The target was human ferredoxin-fold anticodon-binding domain-containing protein 1 (FDXACB1).

Target sequence: LYPPCYVHDVSFWIDQKKGFDELEFHTVARAVSQDTIISIQFLSRFQHPKTQQVSLCYRLTYQTCDKALTQQQVASMQSQFRKEIQQHLYVIPR

Starting nanobody, numbered sequentially along the chain: QVQLVESGGGLVQPGGSLRLSCAASGFTFSSYAMYWVRQPPGKGLEWVSGISSSGSTIYYADSVEGRFTIIRDNDKKMVYLQMTSLKTEDTAVYYCARDTYTYTYEGSVRTATWTFQYEGQGTQVTVSS

Predicted complex (target, then binder):
């Protein structure tokens, strides 16, 4: 059987004045997870009709070939990733 | 062609310091995140440190945090790794690497898949009494 695969989405409001740097987003994901996040999928962009705020949603897939991942390890990486993007990319988690 | 040339390695005693350099050419250096990875004797590659294209985001592996500093100079197209408080377990060939993303598209949905690209021979760091 194949190693378990975990999928978690992350959504956040961006700072439109500073902009969103997708390359830094990918850099943060790599830094938090090393090689454990194997793909990042852009899902959607939403603009709030009243406030004009823009949110983005991405899907992260966690898997390794040579180490067993646990749900707790993945949850920890996801939690750290959400914290790190807030700090480095000036986004507000949804 | 992408070229990454590492230098600055050598033999040091535990507790010593070294500064590694990586000269980059053949691509728009300021558009890419850069990384240091290492290969200890008889082992696979380990991620060591990364720095975003602008230099505003910096990360370290837990094993080197507090001892190593990654620096980039976009004008000179250089990446450095300042290593201090070196330990015998830091012995490895050190490589400079560039992130490369492969994008696939299905309608409006895009998926990024990560690859590291490293092209140099690396630079040997040996920490031994």
């Amino acid at each position: 059987l194949y190693p378990p695969c975990y999928v978690h989405d992350v959504s956040f409001w961006i700072d439109q004045k500073k902009g969103f740097d997708e390359l830094e987003f990918h850099t943060v994901a790599r830094a938090v997870s090393q090689d454990t996040i194997i793909s990042i999928q852009f899902l959607s962009r939403f603009q709030h009709p009243k406030t004009q705020q823009v949110s983005l949603c991405y899907r992260l897939t966690y898997q390794t070939c040579d180490k067993a991942l646990t749900q707790q390890q993945v949850a920890s990486m996801q939690s750290q990733f959400r914290k790190e993007i807030q700090q480095h990319l000036y986004v507000i988690p949804r | 062609q992408v070229q990454l040339v590492e230098s600055g390695g050598g033999l040091v005693q535990p507790g010593g310091s070294l500064r590694l350099s990586c000269a980059a050419s053949g691509f728009t250096f300021s558009s890419y995140a850069m990384y240091w990875v290492r290969q200890p004797p008889g082992k696979g590659l380990e991620w060591v440190s990364g720095i975003s294209s602008s230099g505003s985001t910096i990360y370290y592996a837990d094993s080197v945090e507090g001892r190593f500093t990654i620096i980039r100079d976009n004008d000179k197209k250089m990446v450095y790794l300042q290593m201090t408080s070196l330990k015998t377990e830091d012995t490895a060939v050190y490589y400079c690497a560039r992130d490369t993303y492969t994008y696939t598209y299905e309608g409006s949905v895009r998926t990024a898949t990560w690859t590291f690209q490293y092209e140099g021979q690396g630079t040997q760091v040996t920490v031994s009494s």

All structures and binding outcomes described here were computed rather than measured.

## Round 1: Positions 52 and 91

Changing Ser52 to Asn and Thr91 to Ala in the nanobody left predicted binding as poor as before. Neither the starting design nor this variant could be placed reliably on the target, so there were no contacts to compare. The starting design remained the reference, the best design so far and the one on which the next substitutions were made.

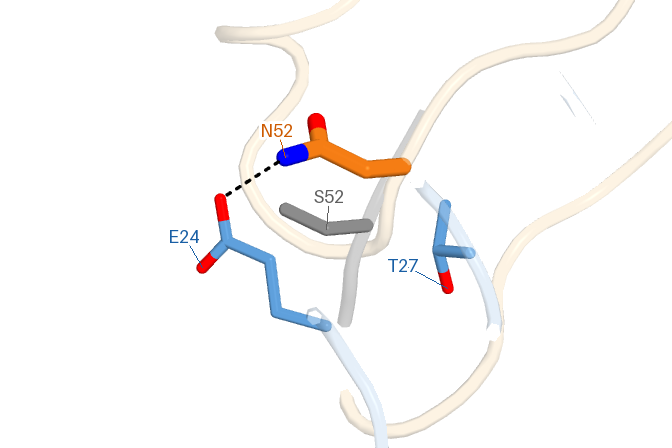
Ser52 to Asn is shown with target Glu24 and Thr27, with the old side chain in gray, the new one in orange and target residues in blue. Dashes in these pictures mark polar contacts in a single prediction; the discussion ignores those that don't recur across predictions.

## Round 2: Positions 50 and 115

With Gly50 to Thr and Thr115 to Gly, predicted binding was far stronger, and this design became the reference. The nanobody now had a credible placement, yet its Thr50 only grazed target Thr27, and its Gly115 made no consistent contact with the target.

So little direct contact does not explain so large a gain. Glycine allows backbone shapes that the branched side chain of threonine discourages, so the exchanges may have altered how the binding loops sat. Because they came together, neither could be credited alone.

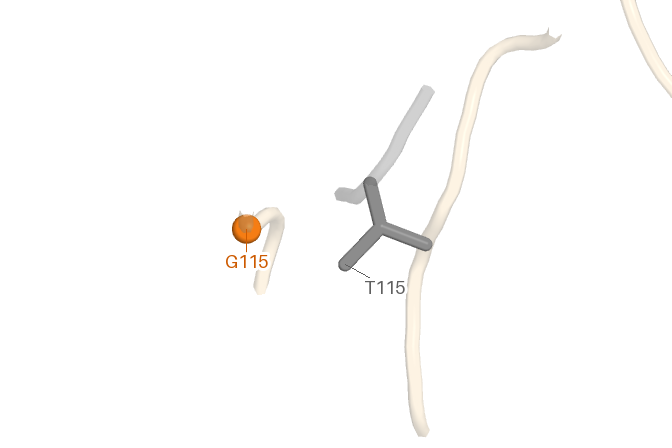
Thr115 to Gly is shown with no target residue close enough to draw.

## Round 3: Position 57

Thr57 to Ile made no appreciable difference to predicted binding and was not kept. In the reference, binder Thr57 formed a hydrogen bond with target Glu24 and rested against target His88. Isoleucine, which has no hydroxyl, gave up that bond and lay against target Glu24, Val28 and His88.

Nearby, binder Ser53 gained a hydrogen bond to target Glu24, while binder Tyr59 lost its hydrogen bond to target His88 and gained contact with target Val32. The gains and losses appear to have roughly cancelled.

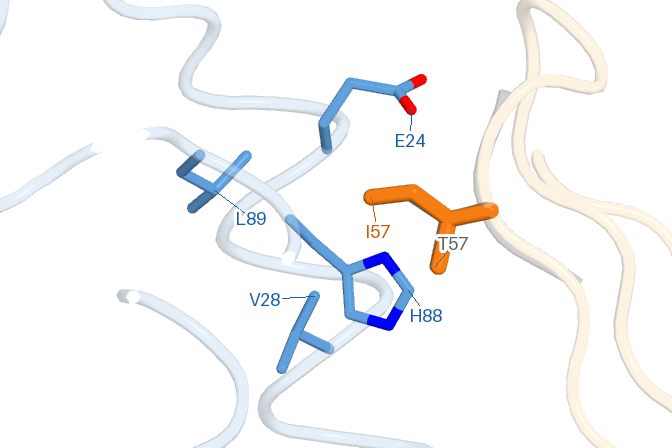
Thr57 to Ile is shown with target Glu24, Val28, His88 and Leu89.

## Round 4: Positions 53 and 88

The variant carrying Ser53 to Arg and Thr88 to Pro was predicted to bind worse, so the reference stood. Binder Ser53 had only brushed Leu23 and Glu24 on a target helix. Arginine reached further, forming a salt bridge with target Asp21 and leaning on Leu23. Binder position 88 had no stable target contact in either form.

Binder Ala33 and Tyr35 gained contacts with target Thr27 and Arg30, respectively. However, binder Ser52 and Ser54 lost their hydrogen bonds to target Glu24, and Ser52 also came away from Thr27. Accommodating arginine may have disturbed its neighbours, or proline may have strained the nanobody framework. Either way, a new salt bridge did not guarantee a better prediction.

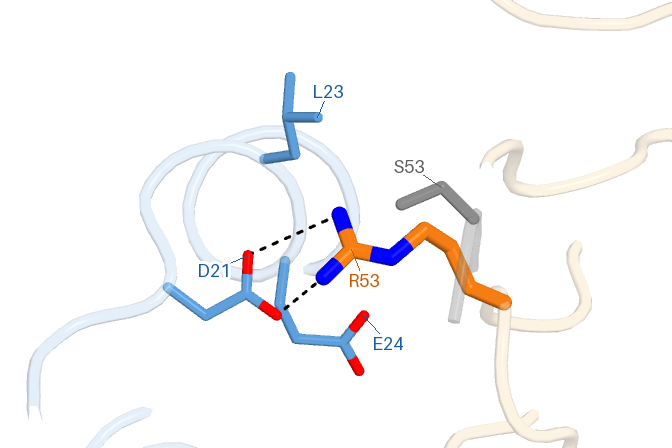
Ser53 to Arg is shown with target Asp21, Leu23 and Glu24.

## Round 5: Positions 53, 84 and 115

Ser53 to Tyr, Thr84 to Asn and Gly115 to Ser together made predicted binding stronger, and all three entered the reference. Where serine had scarcely reached the target, binder Tyr53 hydrogen-bonded to target Asp21 and spread across Asp21, Leu23 and Glu24. Binder positions 84 and 115 had no lasting target contact before or after.

Tyrosine suits such a mixed patch, since its ring can cover nonpolar atoms while its hydroxyl donates a hydrogen bond to a carboxylate. It was the likeliest source of the gain, although it was never tested alone.

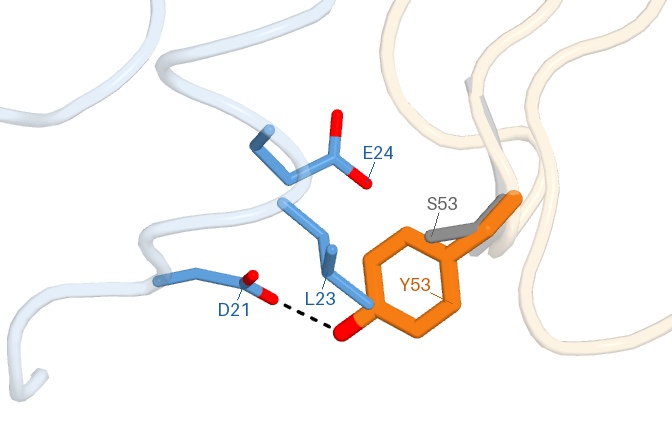
Ser53 to Tyr is shown with target Asp21, Leu23 and Glu24.

## Round 6: Positions 52, 71 and 91

Ser52 to Asn and Thr91 to Ala returned, now with Ile71 to Ser, and predicted binding was weaker. None was carried forward. Binder Ser52 had hydrogen-bonded to target Glu24 and sat against target Thr27. Asparagine preserved these interactions and also pressed against Glu24, while binder positions 71 and 91 stayed out of the interface.

Around it, binder Ser54 and Ser56 lost their hydrogen bonds to target Glu24, and Tyr53 no longer lay against that residue. New contacts from binder Trp47 to target Ala31 and Gln34, and from binder Thr50 to Ala31, evidently did not compensate. The larger asparagine may have crowded the hydroxyls around Glu24, though the framework substitutions could have contributed.

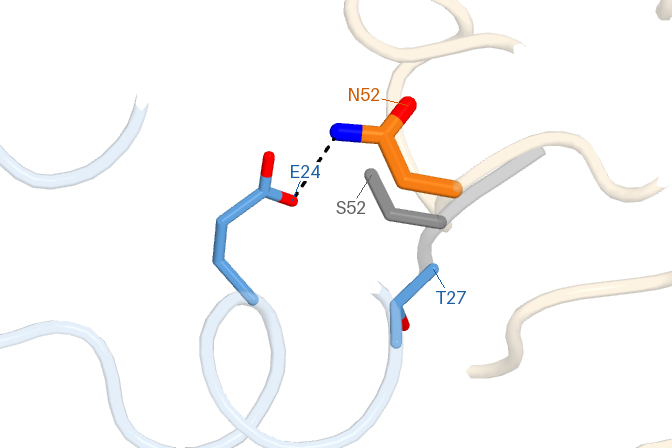
Ser52 to Asn is shown with target Glu24 and Thr27.

## Round 7: Positions 77 and 78

After Lys77 to Asn and Met78 to Thr, the nanobody was predicted to bind about as well as the reference, which was retained. Neither position engaged the target before or after. Elsewhere, binder Trp114 gained contact with target Ser39, binder Tyr103 lost contact with target His26, and binder Asp99 no longer sat close to the similarly charged target Asp35. These shifts brought no apparent net benefit.

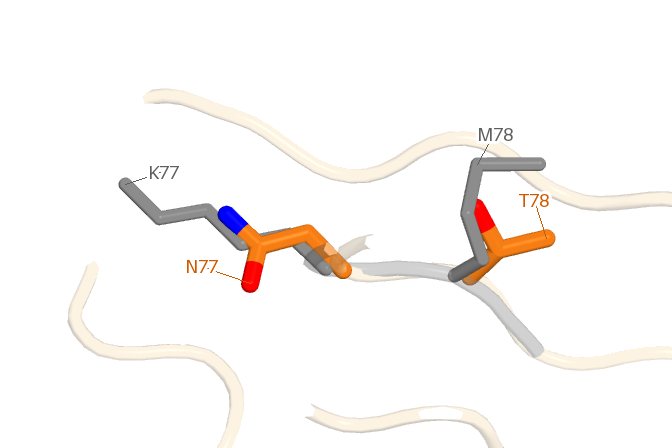
Lys77 to Asn and Met78 to Thr are shown with no target residue near enough to include.

## Round 8: Positions 111 and 112

Thr111 to Leu combined with Ala112 to Tyr gave far weaker predicted binding, and both were discarded. In the reference, this part of the nanobody's long third binding loop ran alongside a target strand. Binder Thr111 lay against target Gln41 and hydrogen-bonded to it, while the backbone of binder Ala112 paired with that of target Ile40.

In the variant, the nanobody shifted on the target. Its Leu111 made a backbone hydrogen bond with target Ile38 and touched Ile40, and its Tyr112 formed a backbone hydrogen bond to target Arg30. Binder Val109 lost contact with target Gln41, as did binder Tyr103 with target His26, although binder Tyr35 and Thr57 found new contacts on the helix. The bulkier side chains probably did not fit the original strand pairing, but their separate effects were unknown.

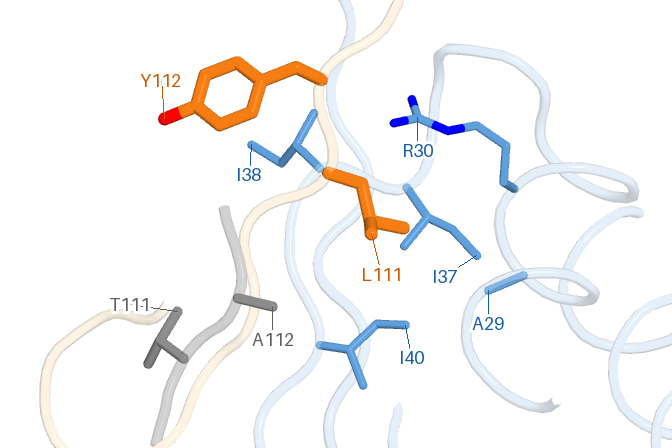
Thr111 to Leu and Ala112 to Tyr are shown with target Ala29, Arg30, Ile37, Ile38 and Ile40, with the old binder superimposed on the new placement.

## Round 9: Positions 79, 116 and 119

A design with Val79 to Leu, Phe116 to Tyr and Glu119 to Arg was predicted to bind slightly better and became the reference. None of these binder positions held a consistent target contact in either design, so the contacts did not explain the small gain. An indirect effect on internal packing, loop support or overall charge was possible.

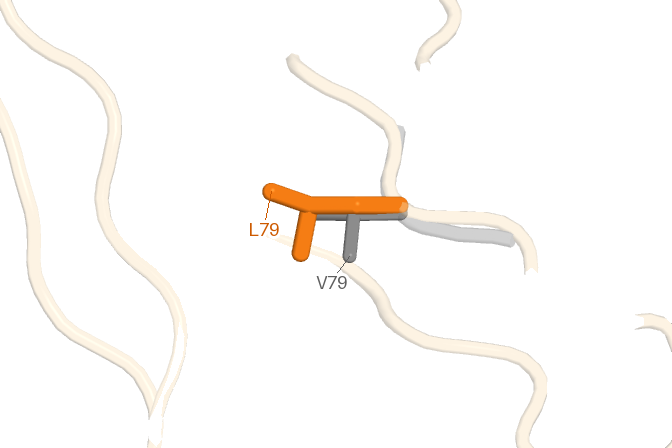
Val79 to Leu is shown with no target residue close enough to draw.

## Round 10: Positions 65 and 71

Glu65 to Lys and Ile71 to Ser left predicted binding essentially level, and the reference was unchanged. Both positions lacked stable target contacts, but the interface adjusted. Binder Tyr35 engaged target Arg30 and binder Trp47 met target Ala31, while binder Ser52 lost its hold on target Glu24 and Thr27, and binder Tyr53 lost its hydrogen bond to target Asp21.

That Ile71 to Ser was tolerated here made it a less likely cause of the decline in round 6.

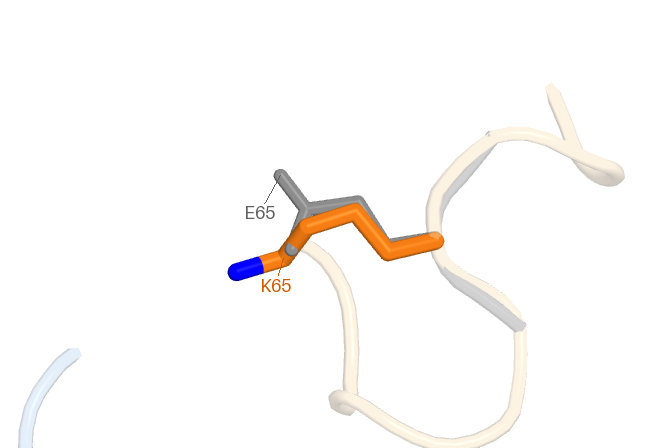
Glu65 to Lys is shown with the old binder superimposed on the new placement and no target residue near enough to draw.

## Round 11: Position 57

Thr57 to His weakened predicted binding and was dropped. Like isoleucine in round 3, histidine gave up the hydrogen bond to target Glu24 and lay against target Glu24, Val28 and His88. Since isoleucine had been tolerated in an earlier reference, the missing bond alone was an unlikely explanation.

This time, binder Ser52 also lost contact with target Thr27, binder Tyr53 came away from target Leu23, and binder Ser54 lost its hydrogen bond to Glu24. Binder Tyr35 and Trp47 again gained contacts with target Arg30 and Ala31. The rigid, polar ring may have fitted less comfortably between the target's helices and displaced the neighbouring binder residues.

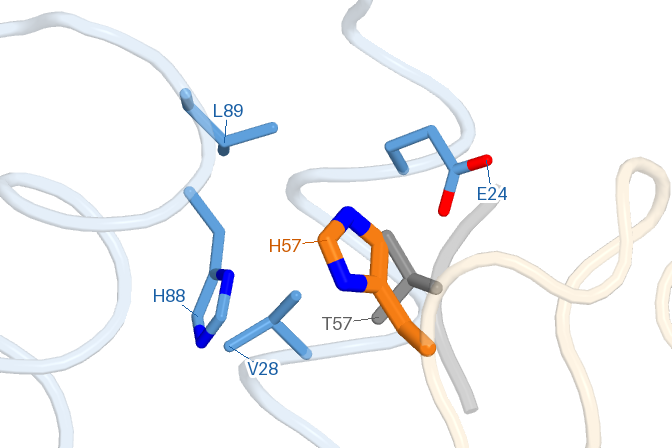
Thr57 to His is shown with target Glu24, Val28, His88 and Leu89.

## Round 12: Position 54

With Ser54 to Gly, predicted binding was about the same, and the reference kept its serine. Removing the side chain removed its hydrogen bond to target Glu24, while binder Thr57 gained one to target His88. That gain may have compensated, or the remaining hydroxyls around Glu24 may have sufficed. Loss of the Ser54 bond was therefore probably not enough by itself to explain rounds 4, 6 and 11.

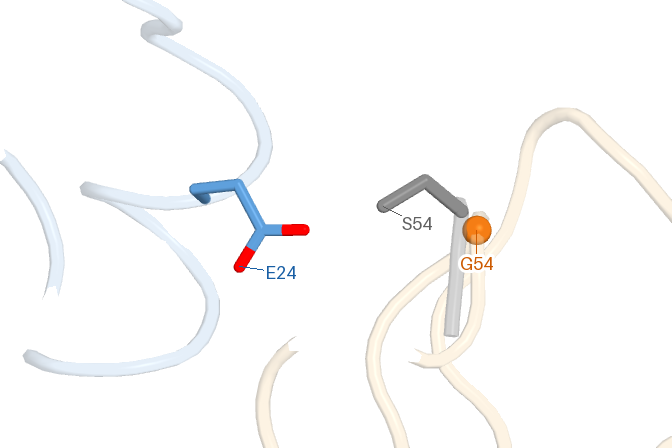
Ser54 to Gly is shown with target Glu24.

## Round 13: Positions 40, 75 and 93

Pro40 to Ala, Asp75 to Ala and Val93 to Gln produced a nanobody predicted to bind neither better nor worse, and they were not adopted. None of these binder positions made persistent contact with the target, which was consistent with the outcome. Binder Tyr59 lost contact with target Val32 at no evident cost.

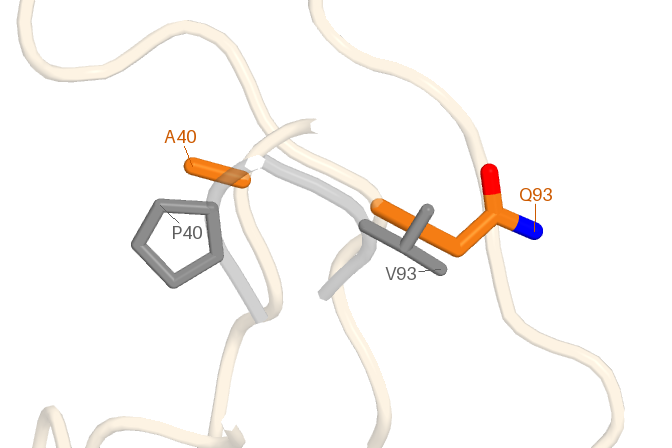
Pro40 to Ala and Val93 to Gln are shown with no target residue close enough to include.

## Round 14: Position 100

Thr100 to Val had little effect on predicted binding, so the reference stayed. The two side chains are similar in shape, and neither held a contact with the target. Binder Trp114 gained packing against target Ile38, while binder Tyr59 lost contact with target Val32, binder Tyr103 lost its hydrogen bond to target Glu22, and binder Arg110 no longer rested against target Phe42. The hydroxyl at position 100 appeared dispensable.

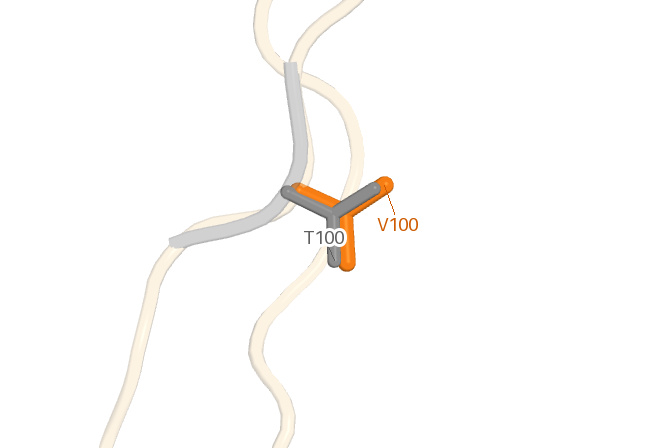
Thr100 to Val is shown with no target residue near enough to draw.

## The resulting design and what the target favored

The best design was the reference from round 9, predicted to bind far better than the start and with a confidently modelled interface. It carried Gly50 to Thr, Ser53 to Tyr, Val79 to Leu, Thr84 to Asn, Thr115 to Ser (by way of Gly), Phe116 to Tyr and Glu119 to Arg.

Final sequence: QVQLVESGGGLVQPGGSLRLSCAASGFTFSSYAMYWVRQPPGKGLEWVSTISYSGSTIYYADSVEGRFTIIRDNDKKMLYLQMNSLKTEDTAVYYCARDTYTYTYEGSVRTATWSYQYRGQGTQVTVSS

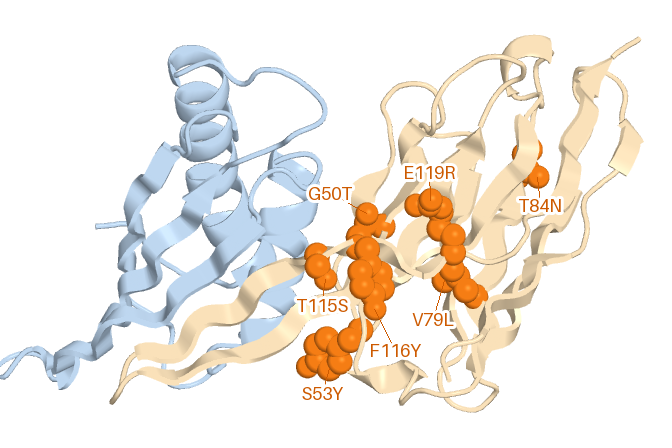
The whole final complex is shown with the target in pale blue, the binder in pale orange and the side chains that differ from the start as orange spheres.

On the target's helical surface, the predictions favored small hydroxyl side chains around Glu24, supplied by binder Ser52, Ser54, Ser56 and Thr57, although glycine at 54 and isoleucine at 57 were each tolerated. Tyrosine at binder position 53 suited target Asp21 and Leu23. Binder Tyr59 likewise combined ring and hydroxyl, covering target Val28, Ala31 and Val32 and hydrogen-bonding to target Glu84 and His88.

Along the target strand, the predictions favored preserving the backbone pairing of binder Arg110, Ala112 and Trp114 with target Phe42, Ile40 and Ile38, respectively, with a small residue at 112 and binder Val109 and Thr111 against target Gln41. The rings of binder Tyr103 and Trp114 lay against target His26, and salt bridges joined binder Asp99 to target Arg30 and binder Arg110 to target Glu22. Most of these residues were never varied, so their importance was inferred from the model.

The largest predicted gain came from Thr50 paired with Gly115, despite little direct contact, and serine later served at 115. Most framework changes did little. The predictions disfavored designs with Asn52, Arg53, His57 or, above all, Leu111 with Tyr112, though only His57 was tested alone. Each of those designs gained some contacts while disturbing established ones, so the predictions favored added bulk at the interface only where the surrounding contacts largely survived.